Biochemist: The target is an adrenodoxin family ferredoxin from Riesia: MKSFKIFLKKREIFFDRKFHRNILEVLQNNQIPIGYQCQLGFCGLCKVYLKKGDISYFYRPIALLKSKEILTCICRPVNNIVIEIC

The starting minibinder is: GKSFAEMSPEELFKFHKGVAKNLEEMIESGEIDEPFSRRKKERLVRELAKHIRRLVRRKPDAETRKLKKRFRRIFRKILANN

Predicted starting complex, target first:
């Protein structure tokens, strides 16, 4: 199973399915301040901007999302990605 | 993006109205059934109900009460499909 890099403005972290279920979990494990509440895809508090790369959702987002927004609690990267915390 | 605390009552209402529409579409398409176990559906309903109660407190008007009734119907449908 391949790990992927997640690039942030000041940081580079690694996502690995062995250790992380979703992008929210890896961000939390690396002490990156990100809001969350529901972890079910409806509240939108865990959203970030996806600038480059691709993600896969476990299921369709319930929250209302703007262009380039992704819900970190219900997705994982499928390649190296660039994200921006709001 | 804005936290719920930073949203105006009107923004919060519009956000949850969008959530209701998305859930109704997912129920009709069957998308709510396959990825959600019974336990996860129950958690979804409980958490969302908390958010709707907060919305009603922040915007206590007729259109918000109508949206709450809409969510009550949505919750019944989510929990009936197991």
């Amino acid at each position: 199973m391949k790990s992927f890099k997640i690039f942030l403005k000041k940081r580079e972290i690694f996502f690995d399915r062995k250790f992380h279920r979703n992008i929210l979990e890896v961000l939390q494990n690396n002490q990156i301040p990100i809001g969350y509440q529901c972890q079910l895809g409806f509240c939108g508090l865990c959203k970030v901007y996806l600038k480059k790369g691709d993600i896969s959702y476990f299921y369709r987002p319930i929250a209302l999302l703007k262009s380039k927004e992704i819900l970190t609690c219900i997705c994982r990267p499928v390649n190296n990605i660039v994200i921006e915390i709001c | 993006g804005k936290s719920f605390a930073e949203m105006s009552p009107e923004e919060l209402f519009k956000f949850h109205k969008g959530v209701a529409k998305n859930l109704e579409e997912m129920i009709e398409s069957g998308e709510i059934d396959e990825p959600f176990s019974r336990r996860k559906k129950e958690r979804l309903v409980r958490e969302l109900a908390k958010h709707i109660r907060r919305l009603v407190r922040r915007k206590p008007d007729a259109e918000t009460r109508k949206l709450k009734k809409r969510f009550r119907r949505i919750f019944r449908k989510i929990l009936a499909n197991n």

Structural biologist: Every structure here, and every gain, loss or tie, is computed rather than measured.

Biochemist: The first mutant has F15→S and V19→I in helix 1. F15 rests on the target's C43 and A63, while V19 grazes its F42, I62 and A63. How is binding affected?

Structural biologist: Positively, by prediction, so this becomes the incumbent. S15 only brushes the target's L64, but I19 settles against its F42 and I62, and binder F4 gains contact with F42. Isoleucine's extra carbon may fill a hydrophobic gap, though either substitution could be responsible.

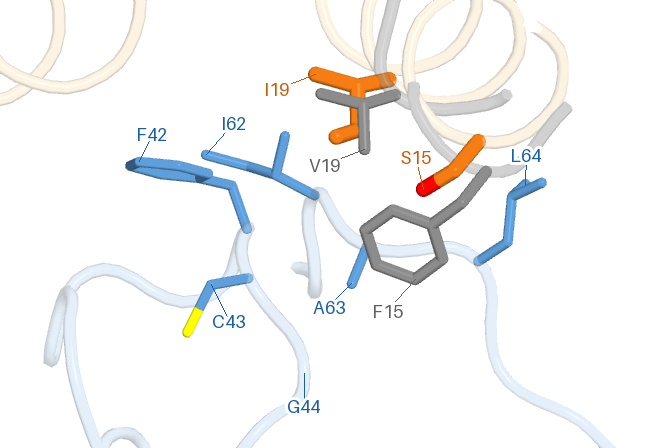
F15→S and V19→I near target F42, C43, I62 and A63, with old side chains gray, new ones orange and target residues blue. These views use one predicted model apiece and draw its polar contacts as dashes; the discussion ignores those that don't recur across predictions.

Biochemist: Next, G18→R, N22→V and E31→A. G18 skims the target's L64, N22 touches its I62 and hydrogen-bonds to that backbone, and E31 salt-bridges its R60. Stronger or weaker?

Structural biologist: Much weaker, as modelled. R18 and V22 contact the target's L64 and I62 respectively, but both polar links go, and binder M26 loses its contacts. Valine's inability to replace the hydrogen bond may contribute.

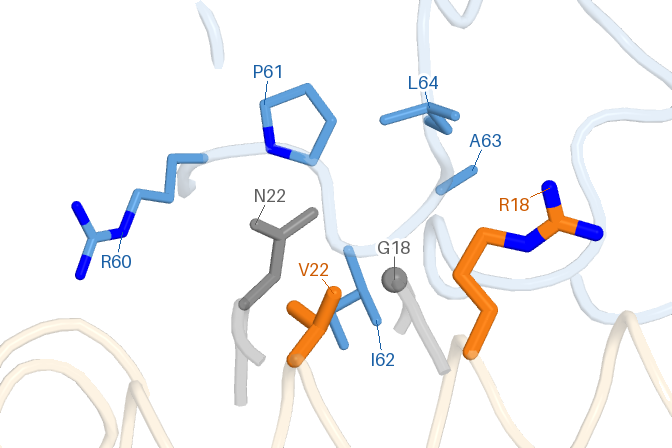
N22→V and G18→R beside target R60, I62 and L64.

Biochemist: E25 in helix 1 also salt-bridges the target's R60. Is E25→Y beneficial, detrimental or neutral?

Structural biologist: Neutral in the prediction, so the incumbent stays. Tyrosine lies against that arginine, perhaps compensating for the lost charge pair.

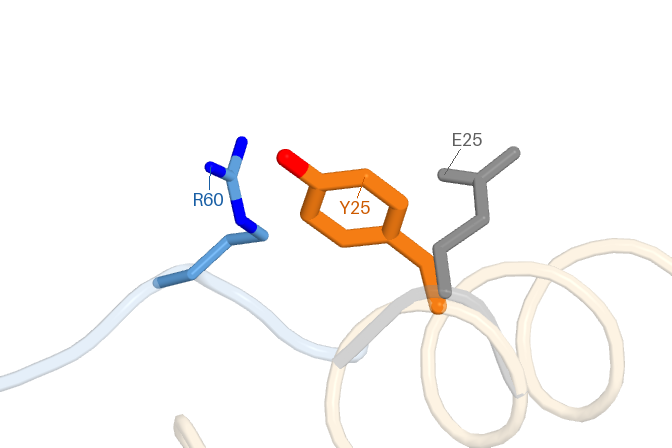
E25→Y beside target R60.

Biochemist: Would F4→V with N22→L improve the binder? F4, in the N-terminal loop, touches the target's F42 and C43, and N22 bonds to its I62 backbone.

Structural biologist: Probably not; it looks far worse, with no reliable placement on the target. Losing either the ring or the amide could explain that.

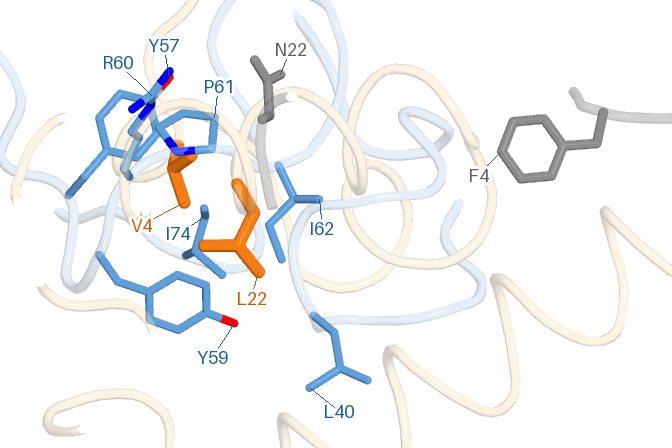
N22→L and F4→V laid onto the earlier pose, with target Y59, R60 and I62.

Biochemist: L44 in helix 3 nestles among the target's L40, F42 and I62. What does L44→F do to binding?

Structural biologist: It is predicted to weaken it greatly. Phenylalanine keeps those neighbours, but binder I19 loses the target's F42 and I62, and binder F4 loses F42. The larger ring probably crowds a shared hydrophobic patch.

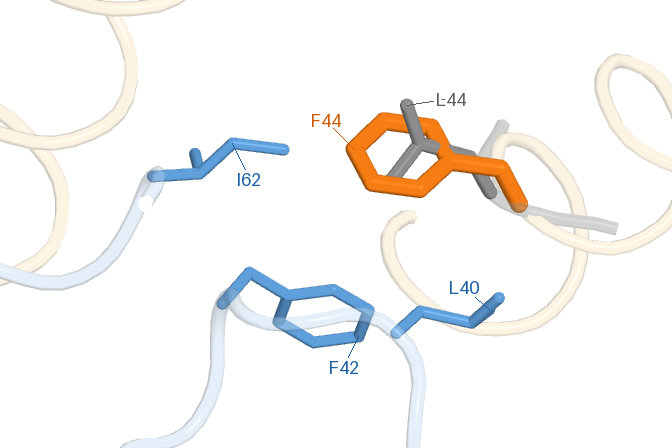
L44→F among target L40, F42 and I62.

Biochemist: Now E31→A, E47→Q and K77→R. E31 pairs with the target's R60, E47 in helix 3 touches its L40 and F42, and K77 has no lasting target contact. Stronger or weaker?

Structural biologist: Stronger, as computed, making this the incumbent. Q47 contacts the target's C38 and F42, while A31 and R77 make no stable contact. A neutral amide may suit that nonpolar surface better, though it isn't tested alone. Evidently the E31 salt bridge is dispensable here.

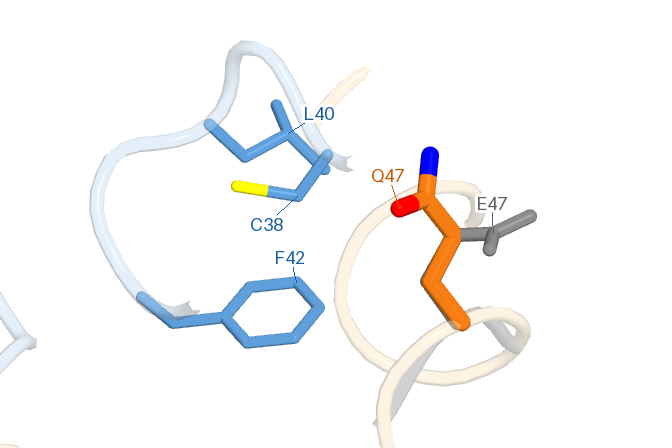
E47→Q beside target C38, L40 and F42.

Biochemist: M26 in helix 1 lies across the target's R60 and I62, and loop residue F36 meets its Y59. Which label fits M26→E with F36→Y?

Structural biologist: Strongly detrimental, by prediction. The binder's position becomes uncertain, so new contacts can't be read. A carboxylate may be a poor replacement for methionine beside isoleucine, but the tyrosine could also matter.

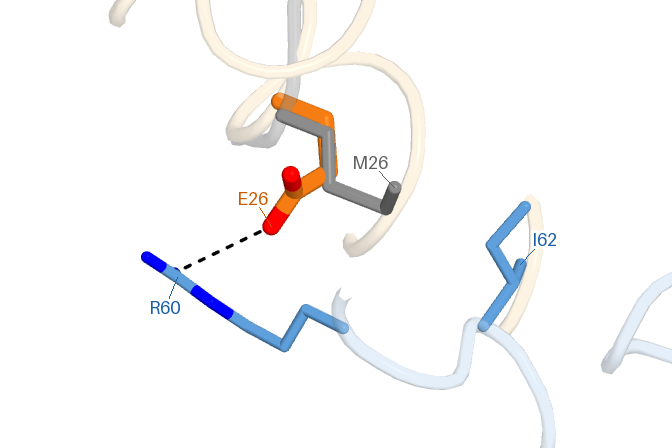
M26→E beside target R60 and I62.

Biochemist: Would K2→I, E25→D and F36→Y help? K2 grazes the target's L45, E25 pairs with its R60, and F36 touches its Y59.

Structural biologist: Probably not; this looks much worse. I2 and Y36 keep similar contacts, but the shorter D25 hardly reaches the target's R60. Binder H51 gains a hydrogen bond to target Q37, yet binder G1 loses its backbone bond to L45, and binder N22 loses a bond to R60 and its packing against I62. Those scattered losses suggest a shifted fit, with no single culprit established.

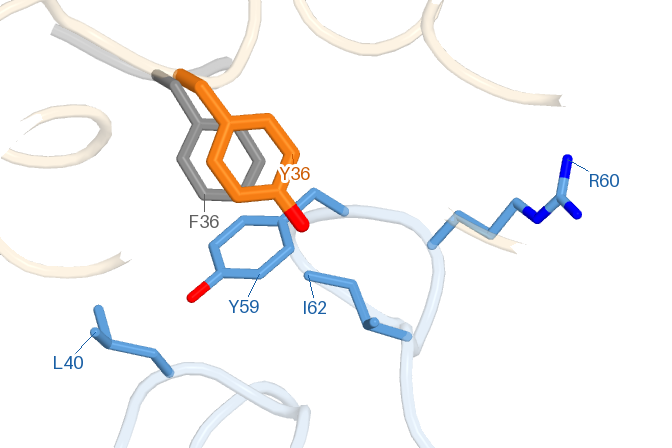
F36→Y near target L40, Y59, R60 and I62.

Biochemist: S3 sits against the target's L45, and K14 brushes its L64. How do S3→V and K14→E affect binding?

Structural biologist: Negatively, in the prediction. Both positions keep their contacts, although binder F4 slips off the target's F42. The contacts don't reveal why.

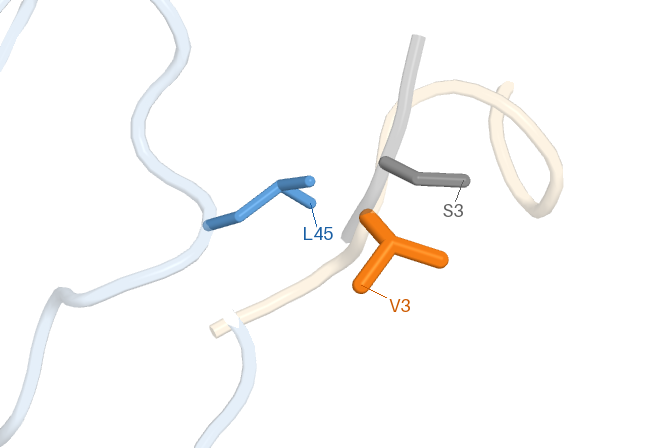
S3→V beside target L45.

Biochemist: Take N22→R, R73→K and R77→K. N22 hydrogen-bonds to the target's R60 and I62 backbone, while the two helix 4 arginines have no persistent target contact. Stronger or weaker?

Structural biologist: Far weaker, as modelled. R22 touches the target's R60 and I62 but lacks both bonds and brings positive charges together. Binder G1 also loses its backbone bond, and binder M26 its R60 contact. Position 22 is the likeliest cause, since the lysines stay off the target.

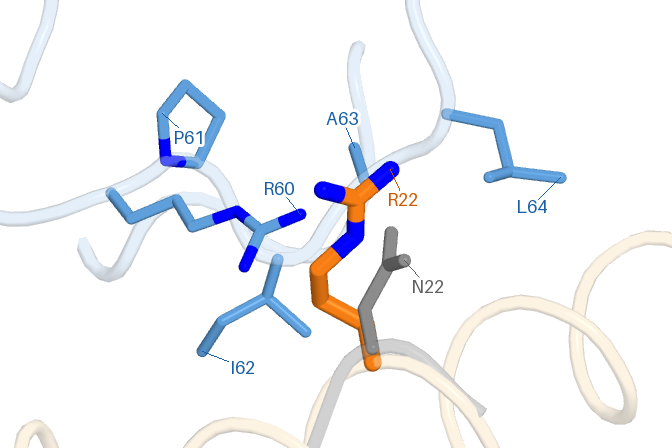
N22→R near target R60 and I62.

Biochemist: L48 in helix 3 leans on the target's F42. Is L48→D beneficial, detrimental or neutral?

Structural biologist: Predicted to be severely detrimental, with no dependable binding arrangement. Burying a charge against an aromatic ring is presumably costly, and aspartate may also unsettle the helix.

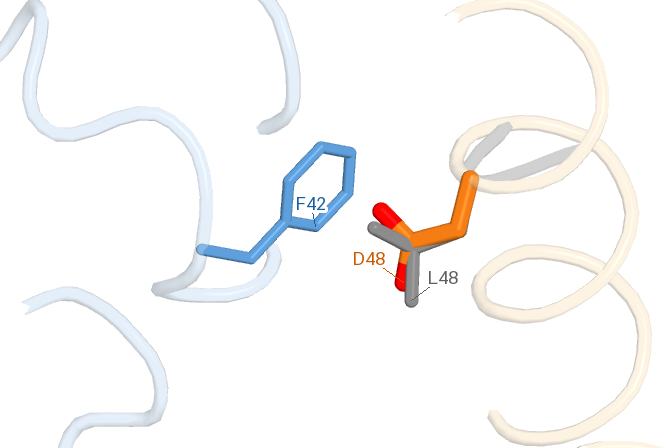
L48→D laid onto the earlier pose, beside target F42.

Biochemist: Would N22→G with L23→F make a better binder? Both old residues touch the target's I62, and N22 supplies its hydrogen bonds.

Structural biologist: Probably not; it looks far worse, and its placement is unresolved. Glycine removes the amide and may loosen helix 1, while phenylalanine may be too bulky.

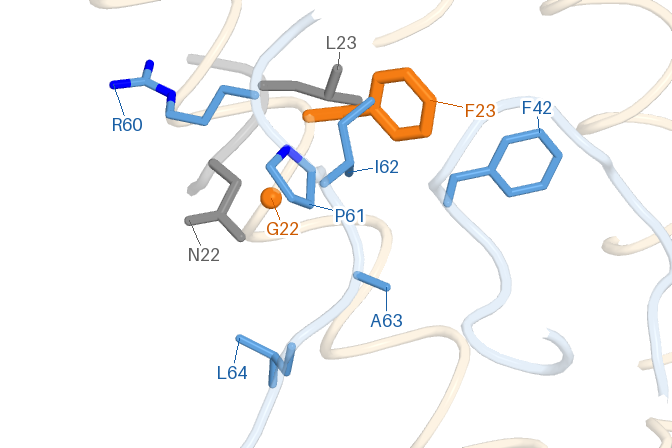
N22→G and L23→F near target F42, R60 and I62.

Biochemist: How is binding affected by E25→Q, M26→D and Q47→I? E25 and M26 meet the target's R60, M26 also its I62, and Q47 its C38 and F42.

Structural biologist: Very negatively, as computed. I47 keeps the same neighbours, and D26 takes over the salt bridge as Q25 draws back. But position 26 loses the target's I62, and the binder's G1–target L45 and N22–target R60 hydrogen bonds vanish. A charge pair may not repay the lost hydrophobic contact, though three things change together.

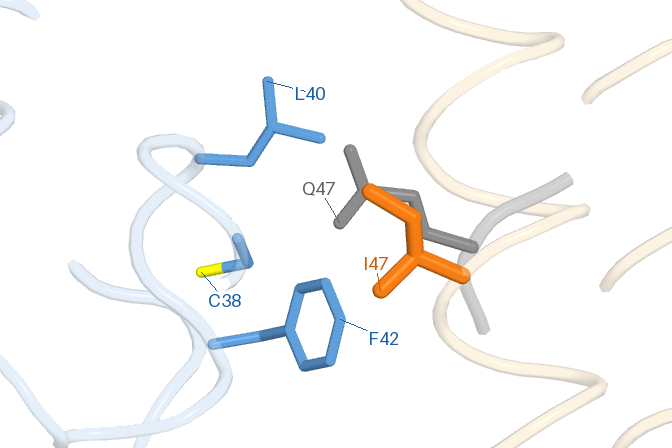
Q47→I beside target C38, L40 and F42.

Biochemist: L23 in helix 1 presses against the target's I62. Is L23→A alone stronger or weaker?

Structural biologist: Much weaker, by prediction, with no trustworthy docked position. Alanine probably leaves a cavity. Together with the phenylalanine mutant, this suggests a site sized for leucine.

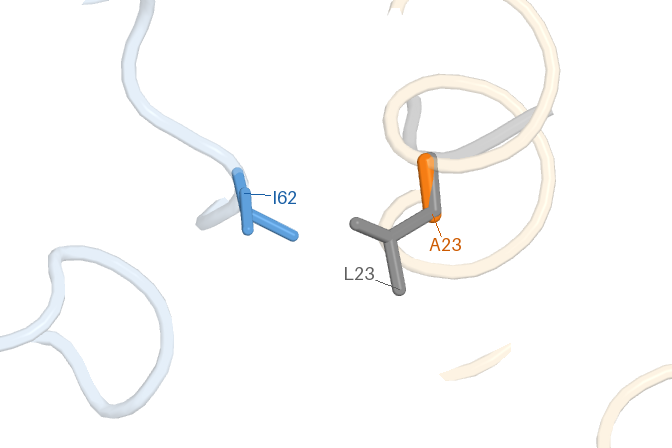
L23→A beside target I62.

Biochemist: P35 in helix 2 touches the target's Y59. Which label does P35→H get?

Structural biologist: Beneficial, as modelled, and it becomes the incumbent. Histidine retains that contact and adds a hydrogen bond to the target's F58 backbone, which plausibly explains the gain.

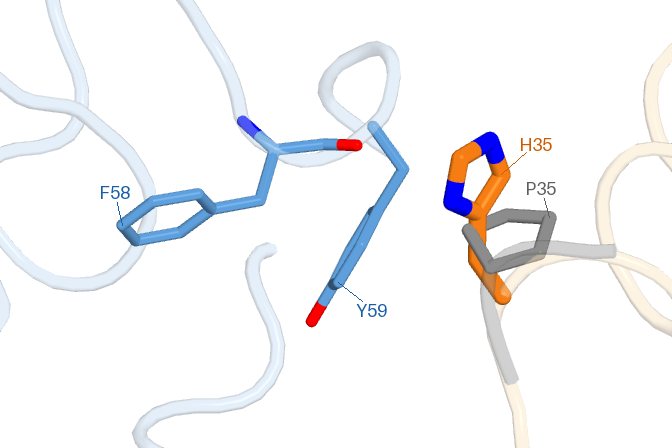
P35→H beside target F58 and Y59.

Biochemist: With H35 engaging the target's F58 and Y59, would H35→I improve matters?

Structural biologist: Probably not; it looks worse. Isoleucine still touches the target's Y59, but its side chain cannot hydrogen-bond, supporting the idea that the polar link matters.

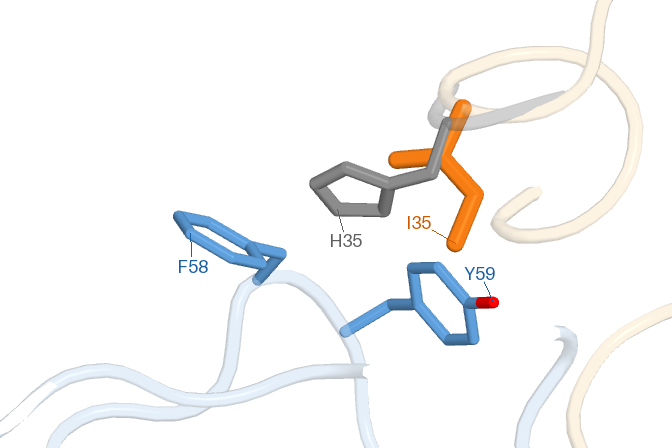
H35→I beside target F58 and Y59.

Biochemist: I19 contacts the target's F42 and I62, and Q47 its C38 and F42. What do I19→Y and Q47→K do to binding?

Structural biologist: They are predicted to weaken it greatly. Y19 bonds to the target's F42 backbone and touches F42 and A63 but abandons I62, while binder M26 loses the target's R60. K47 keeps the same neighbours. Either tyrosine's bulk or lysine's charge may be unwelcome.

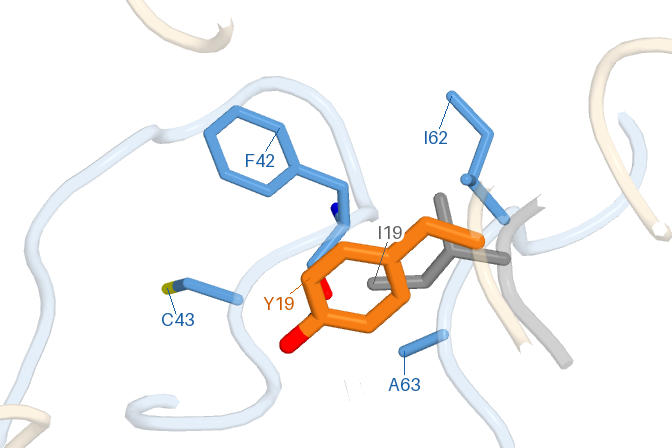
I19→Y among target F42, C43, I62 and A63.

Biochemist: Which design comes out best overall?

Structural biologist: The one carrying F15→S, V19→I, E31→A, P35→H, E47→Q and K77→R. It is predicted to bind far better than the start, with a confidently modelled interface.

Its sequence is: GKSFAEMSPEELFKSHKGIAKNLEEMIESGAIDEHFSRRKKERLVRQLAKHIRRLVRRKPDAETRKLKKRFRRIFRRILANN

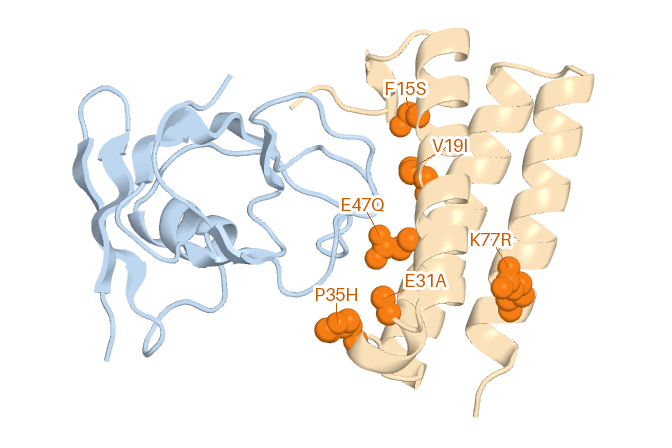
The final complex, target pale blue and binder pale orange, with side chains that differ from the start as orange spheres.

Biochemist: What does this target want from a binder?

Structural biologist: The predictions favor closely fitted hydrophobic side chains around the target's F42 and I62, supplied by binder F4, I19, L23, M26, L44 and L48. Around these, they favor neutral Q47 and polar groups that reach the target's backbone: binder N22 to I62, and H35 to F58. Beside the target's R60, binder position 25 accepts glutamate or tyrosine.

They argue against more bulk at binder position 44, less at 23, and charge at 48. Replacing N22, putting an acid at 26 or introducing Y36 also looks risky, although that evidence comes only from combined substitutions.